Design review of a minibinder against an archaeal nucleotidyltransferase domain-containing protein

A tryptophan, flanked by a phenylalanine and a run of leucines, marks a largely helical, hydrophobic site on the target, an archaeal nucleotidyltransferase domain-containing protein. The binder has 63 residues. All structures and changes in binding described here come from computation, not experiment.

Target: MLEKYALIKAIQALTAKPAKSFSVRGLAAEARLSPGAARTALDFMRKKGIASLKVVGKTFQYRANLESPFCRQWKILFNLEELVDAKIAEEIANKIPQVHCILLYGSFAKGTNDEKSDIDLLVVAQGKSKADLGFANKFKREANISILSLQEWKRKALEDKVFYENVIYDSIVLHGERPVVL

Starting binder: MKKKIYYKDKKGNIQKPFSKKTLKKKAEKLIDKLINNDDDDDDDDLQELIQYWKAYLLKKFSV

Here is the predicted structure of the unmutated complex.
């Protein structure tokens, strides 16, 4: 949906590689845009704080501004889109019986990821599937998928409160209900 | 029990849940506004776009 818009292509290209600095022409190439469209998009992103600008000699260097909540929110949107495109929920529901929830956590859920970051997923389901899920190969990056029964999740929540709080506080529920232990 | 995703408008008012089609339409309308508007660069419009687009994506995980 959003990938049809030049502005959104530019935001995605810039924020996907947060440690990289781009010239206007460099971003144009990365995002498959004309230099004019890239310049307009970078001006917008700078005005909104999504991109920071540094002048080095006669060159303009743009970088993603991860200190900006807008920048992190955009990254979360693109992260969710990657997971939708991989059809992760459909694959899990087809191969694991009685899925209670699927949670995205870690840097992908916070919008602090870079191009080397892993995808962290938690699946809580009744019983464990013995089937090979196989969807780790559907991502362009490593996917860490933990599959726990409800009882295992409750035990984990009691024994590792830091992990539990990180998952409950900082996760995005992709499917089902947030697994709060009461 | 199940939690519904509620959305805030420009003024911070809580809105009732929208369908997937409605969320997509609202997000596209806001993008068109942001692209075609020279003077408003309204942070509220950008925040609302992000909220609608995120909600649209989350509904696509339903199986």
């Amino acid at each position: 949906m959003l990938e049809k818009y030049a502005l959104i292509k530019a935001i995605q290209a810039l924020t996907a590689k947060p440690a990289k600095s781009f010239s206007v022409r460099g971003l144009a190439a990365e995002a498959r845009l004309s230099p004019g469209a890239a310049r307009t998009a970078l001006d917008f992103m700078r005005k909104k704080g999504i991109a920071s600008l540094k002048v080095v000699g006669k060159t303009f260097q743009y970088r993603a501004n991860l200190e900006s909540p807008f920048c992190r929110q955009w990254k979360i949107l693109f992260n969710l889109e990657e997971l939708v495109d991989a059809k992760i929920a459909e694959e899990i529901a087809n191969k694991i019986p009685q899925v209670h929830c699927i949670l995205l956590y870690g840097s992908f859920a916070k919008g602090t990821n870079d191009e080397k970051s892993d995808i962290d997923l938690l699946v809580v389901a009744q019983g464990k599937s013995k089937a090979d899920l196989g969807f780790a190969n559907k991502f362009k990056r490593e996917a860490n998928i933990s599959i726990l029964s409800l009882q295992e999740w409750k035990r984990k929540a009691l024994e590792d409160k830091v992990f539990y709080e990180n998952v409950i506080y900082d996760s995005i529920v992709l499917h089902g209900e947030r697994p709060v232990v009461l | 029990m199940k939690k519904k995703i509620y959305y805030k408008d420009k003024k911070g008012n809580i809105q009732k849940p929208f369908s997937k089609k409605t969320l997509k339409k609202k997000a596209e309308k806001l993008i068109d506004k942001l692209i075609n508007n020279d003077d408003d660069d309204d942070d509220d419009d950008l925040q609302e776009l992000i909220q609608y687009w995120k909600a649209y994506l989350l509904k696509k995980f339903s199986v």

The binder's second helix lies along the target's Phe70, Trp74, Leu77, Leu80 and Val84, while its first helix meets the target's Leu2 and Tyr5. Each variant is built on the best design so far and compared with it.

W53A, in the second helix, is predicted to destabilize the complex. The binder's Trp53 covers the target's Met1, Leu2 and Leu77, whereas alanine reaches only Leu77. The binder's Tyr56 picks up Met1, but apparently does not make up for the lost nonpolar surface.

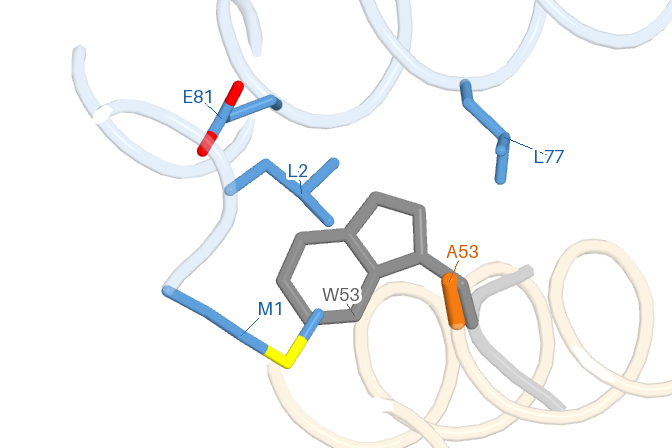
W53A beside the target's Met1, Leu2, Leu77 and Glu81, with the old side chain gray, the new one orange and target residues blue. Only one of the repeated predictions is pictured each time, with dashes for its possible hydrogen bonds; only those that persist from model to model count as bonds in the text.

I31K, in the first helix, is expected to hurt. Isoleucine rests against the target's Leu2 and Tyr5; lysine keeps only Tyr5, and the second helix loses contacts with the target's Lys48, Phe70 and Trp74. A flexible, charged chain is probably a poor substitute on this hydrophobic patch.

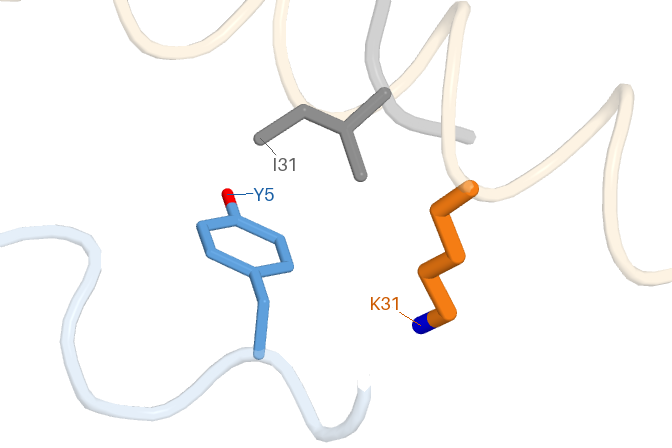
I31K near the target's Tyr5, with the old binder laid onto the new pose.

With E28Q, the design is less likely to bind, by the model. Glu28, in the binder's first helix, only grazes the target's Met1 and Tyr5, and glutamine grazes Tyr5 alone. Second-helix contacts with the target's Lys48 and Phe70 also lapse. The negative charge may matter, but such faint local contacts do not explain the result.

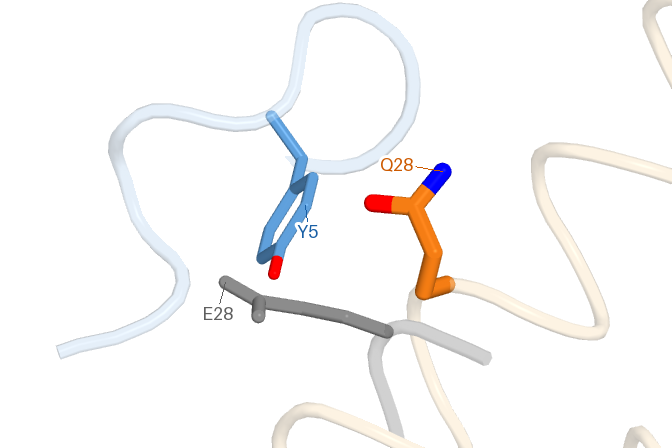
E28Q near the target's Tyr5, with the old binder laid onto the new pose.

W53Y with L58K is computed to be strongly unfavorable. Tyrosine keeps the tryptophan's partners and adds a hydrogen bond to the target's Glu81. Lysine, further along the second helix, gives up the leucine's contact with the target's Leu80 and just brushes Val173. That loss is a plausible cause, though the two mutations are not separated.

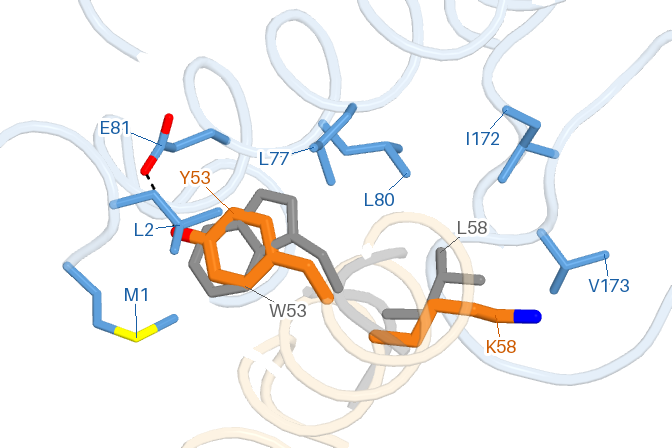
W53Y and L58K among the target's Met1, Leu2, Leu77, Leu80, Glu81, Ile172 and Val173.

D32S with L57I leaves predicted binding about the same. Serine, like the aspartate, hardly reaches the target's Tyr5. In the second helix, isoleucine meets the same target residues as leucine, Leu77, Leu80 and Glu81, as suits an aliphatic side chain of equal size. The starting design remains the best design so far.

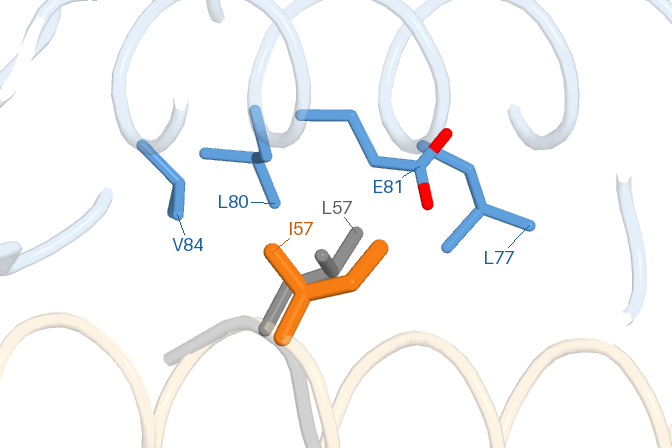
L57I against the target's Leu77, Leu80, Glu81 and Val84.

K3R with K54Y is predicted to stabilize the complex. In the binder's opening loop, Lys3 has no lasting target contact, while arginine lies against the target's Val173 and hydrogen-bonds to the backbone of Val173 and Leu174. In the second helix, tyrosine retains the lysine's contacts with the target's Leu77 and Leu80 and adds Ile76 and Ile172, its ring seemingly a better match for this nonpolar surface. Either mutation could be responsible, and both carry forward in the new best design so far.

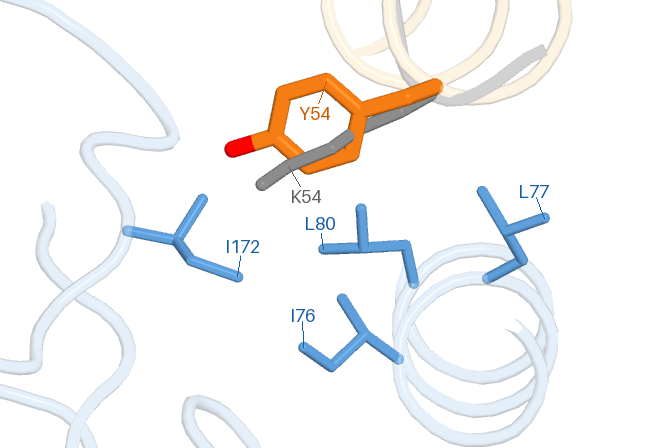
K54Y against the target's Ile76, Leu77, Leu80 and Ile172.

L57F is expected to hurt considerably. The ring keeps the target's Leu80 and Glu81 and reaches Leu2 and Val84, but leaves Leu77. It probably cannot fit where leucine sits, and a new salt bridge from the binder's Glu28 to the target's Lys4 does not offset the change.

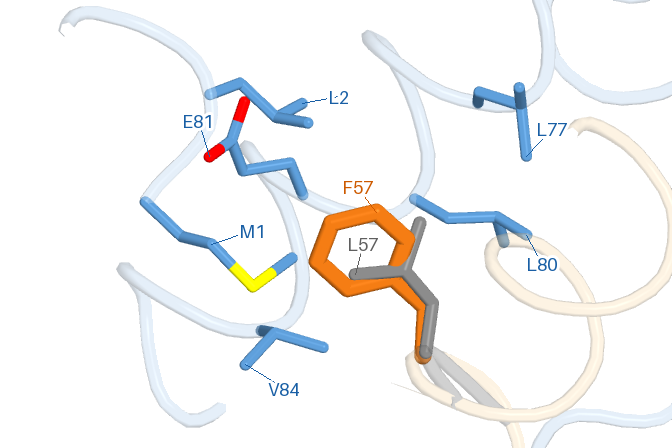
L57F among the target's Met1, Leu2, Leu77, Leu80, Glu81 and Val84.

K24L with K60L is computed to be roughly neutral and is not kept. In the first helix, position 24 trades the target's Met1 for Leu2. At the end of the second helix, leucine touches the target's Val84 just as lysine does, suggesting that the lysine's carbon chain already supplies enough nonpolar contact.

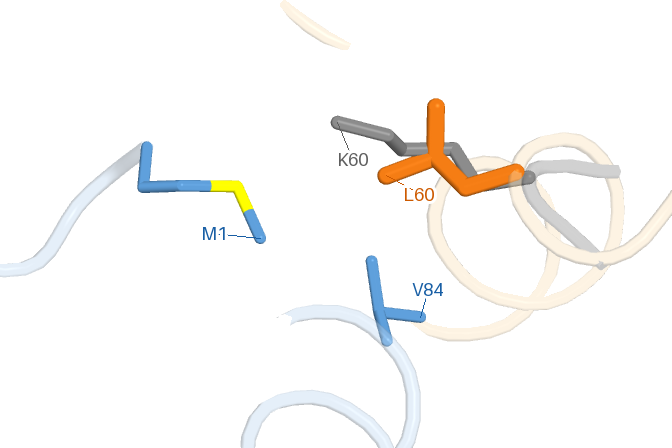
K60L shown with the target's Met1 and Val84.

D32E makes little predicted difference and is also set aside. In this background, aspartate already hydrogen-bonds to the target's Tyr5. The longer glutamate keeps that bond and also leans on the tyrosine, to no evident benefit.

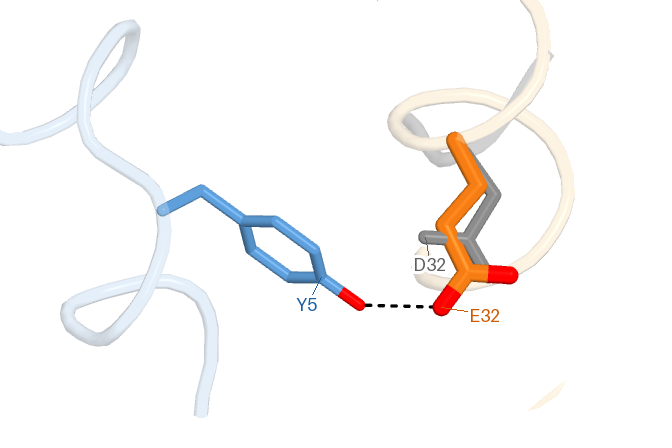
D32E beside the target's Tyr5.

With K60R and V63Y, the design is about as likely to bind as before, by the model, and neither mutation is retained. Arginine preserves the contact with the target's Val84, and the binder's terminal residue moves from the target's Ala89 to His175. The binder's Arg3 loses its hydrogen bonds to the target backbone, so these are either dispensable or compensated here.

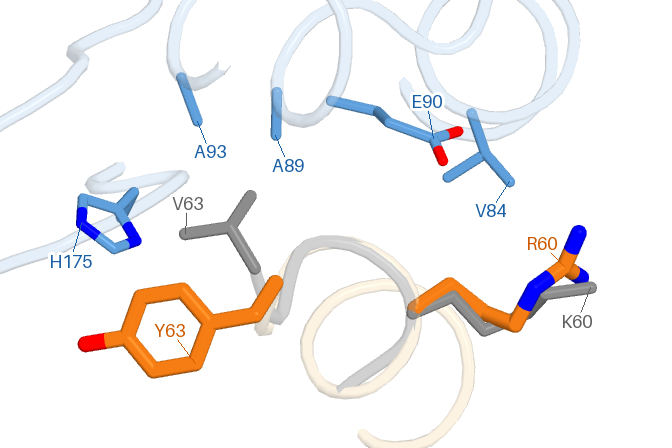
K60R and V63Y near the target's Val84, Ala89, Glu90, Ala93 and His175.

E28A with L58R is predicted to destabilize the complex markedly. Alanine, like the glutamate, makes only glancing contacts. The binder's Leu58 lightly borders the target's Leu80, Ile172, Val173 and Leu174; arginine instead hydrogen-bonds to the Val173 backbone, while the binder's Arg3 loses its bonds to that strand. The arginines may compete, but removing Glu28 could also contribute, given the E28Q result.

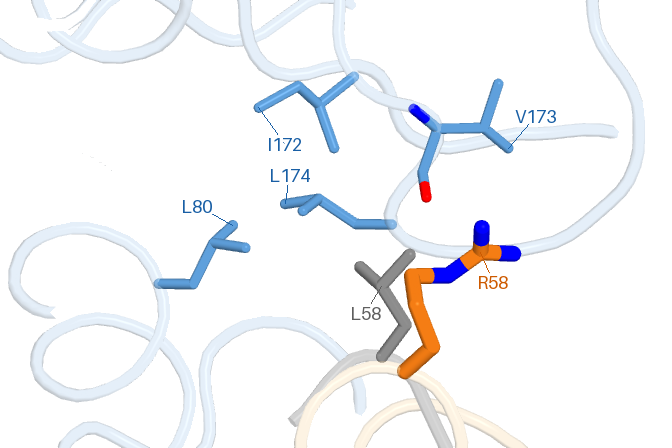
L58R beside the target's Leu80, Ile172, Val173 and Leu174.

L49N with I50T is computed to be highly unfavorable. In the second helix, Leu49 lies against the target's Trp74, and Ile50 spans the target's Phe70, Gln73, Trp74 and Leu77. The variant cannot be placed reliably on the target, so its contacts are unknown. Smaller, polar side chains presumably cover this aromatic patch poorly, though each mutation's share is unclear.

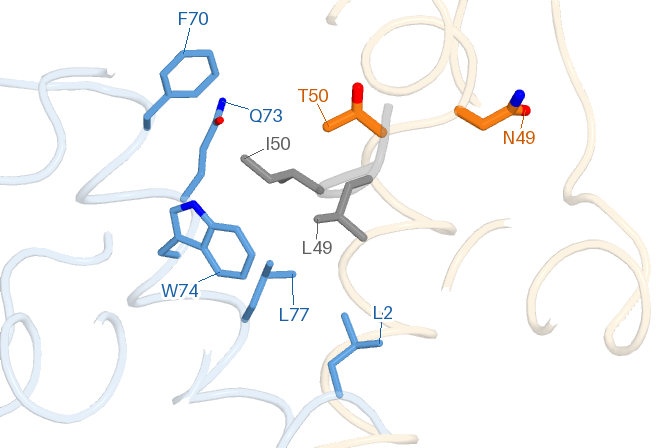
L49N and I50T near the target's Leu2, Phe70, Gln73, Trp74 and Leu77, with the variant laid onto the earlier design's pose.

W53V is expected to help, and gives the new best design so far. Here tryptophan touches the target's Met1, Leu2, Trp74, Leu77 and Phe78. Valine gives up the aromatic partners but holds Met1, Leu2 and Leu77. Elsewhere, the binder's Ala27 gains the target's Met1, Leu46 gains Phe44, and Asp42 forms a salt bridge with Lys48. Valine may let the helices settle more closely while still filling space that alanine, tried in the starting design, leaves empty.

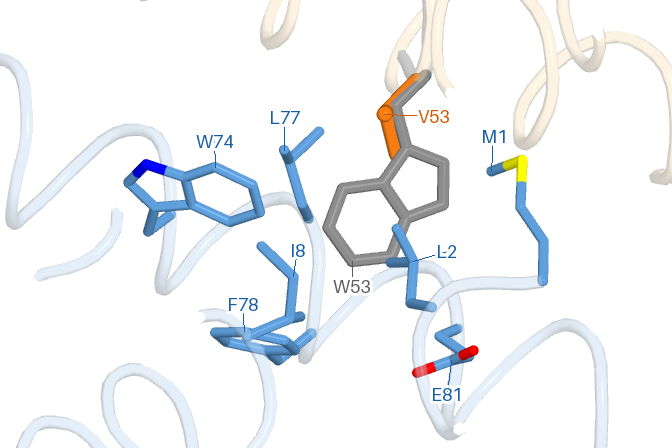
W53V among the target's Met1, Leu2, Ile8, Trp74, Leu77, Phe78 and Glu81.

L57A makes the design much less likely to bind, by the model. Alanine loses the target's Leu77, Leu80 and Glu81 and touches only Val84. The binder changes position, breaking the salt bridge from its Asp43 to the target's Lys48. A methyl group seems too small to seat this part of the helix.

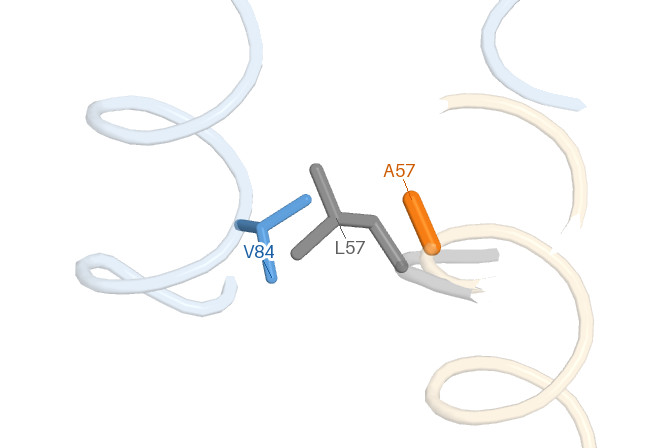
L57A near the target's Val84, with the old binder laid onto the new pose.

L57F, now alongside Val53, is again predicted to destabilize the complex severely. The ring keeps the target's Leu77 and Glu81 but swaps Leu80 for Glu3 and Phe78. The binder is displaced, and its Ile50 loses the target's Leu77. Shrinking the neighbor at position 53 evidently does not make suitable room for phenylalanine.

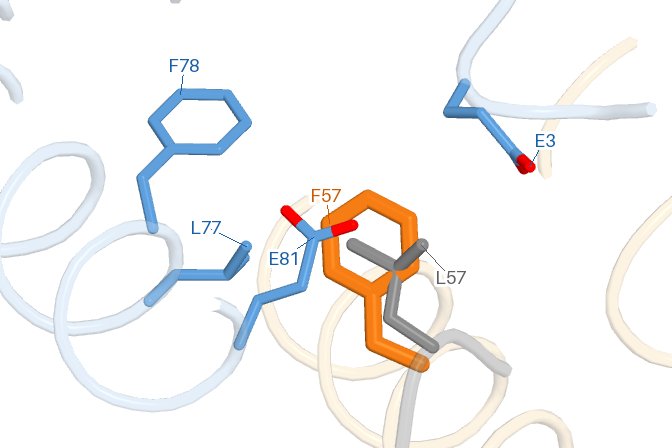
L57F among the target's Glu3, Leu77, Phe78 and Glu81, with the old binder laid onto the new pose.

The best design overall carries K3R, W53V and K54Y. It is more likely to bind than the starting design, by the model, and its interface is predicted with confidence.

Final binder: MKRKIYYKDKKGNIQKPFSKKTLKKKAEKLIDKLINNDDDDDDDDLQELIQYVYAYLLKKFSV

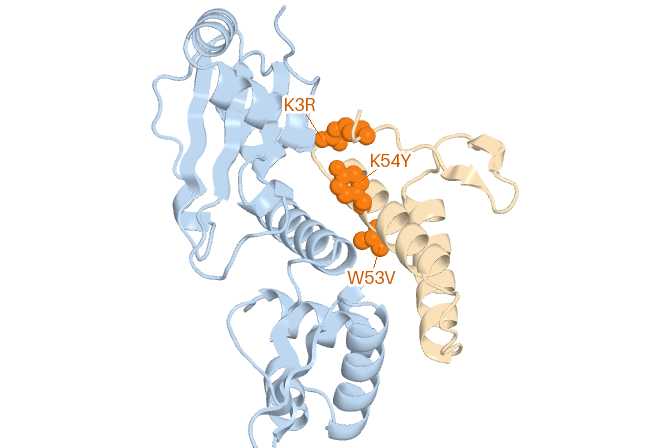
The final complex, with the target pale blue, the binder pale orange and the side chains that differ from the start as orange spheres.

For this target, the predictions favor a hydrophobic face along the binder's second helix. Leu46, Leu49 and Ile50 cover the target's aromatic patch around Phe70 and Trp74, and Phe61 lies among the target's Leu80, Leu83, Val84 and Ile88, although Leu46 and Phe61 are untested. Size appears critical near the target's Leu77: binder position 57 suits leucine or isoleucine, and position 53 does best with valine among the residues tried. Tyr54 and Arg3, favored as a pair, extend the interface toward the target's strand at residues 172 to 174. The first helix is best left with Ile31 and Glu28 near the target's Tyr5, and the binder's Asp42 and Asp43 complement the target's Lys48. Binder positions 24, 32, 60 and 63 look tolerant. The predictions argue against alanine at 53 or 57, phenylalanine at 57, lysine at 31, glutamine at 28 and polar residues at 49 and 50 together. They also warn against a positive charge at 58, though that evidence comes only from paired mutations.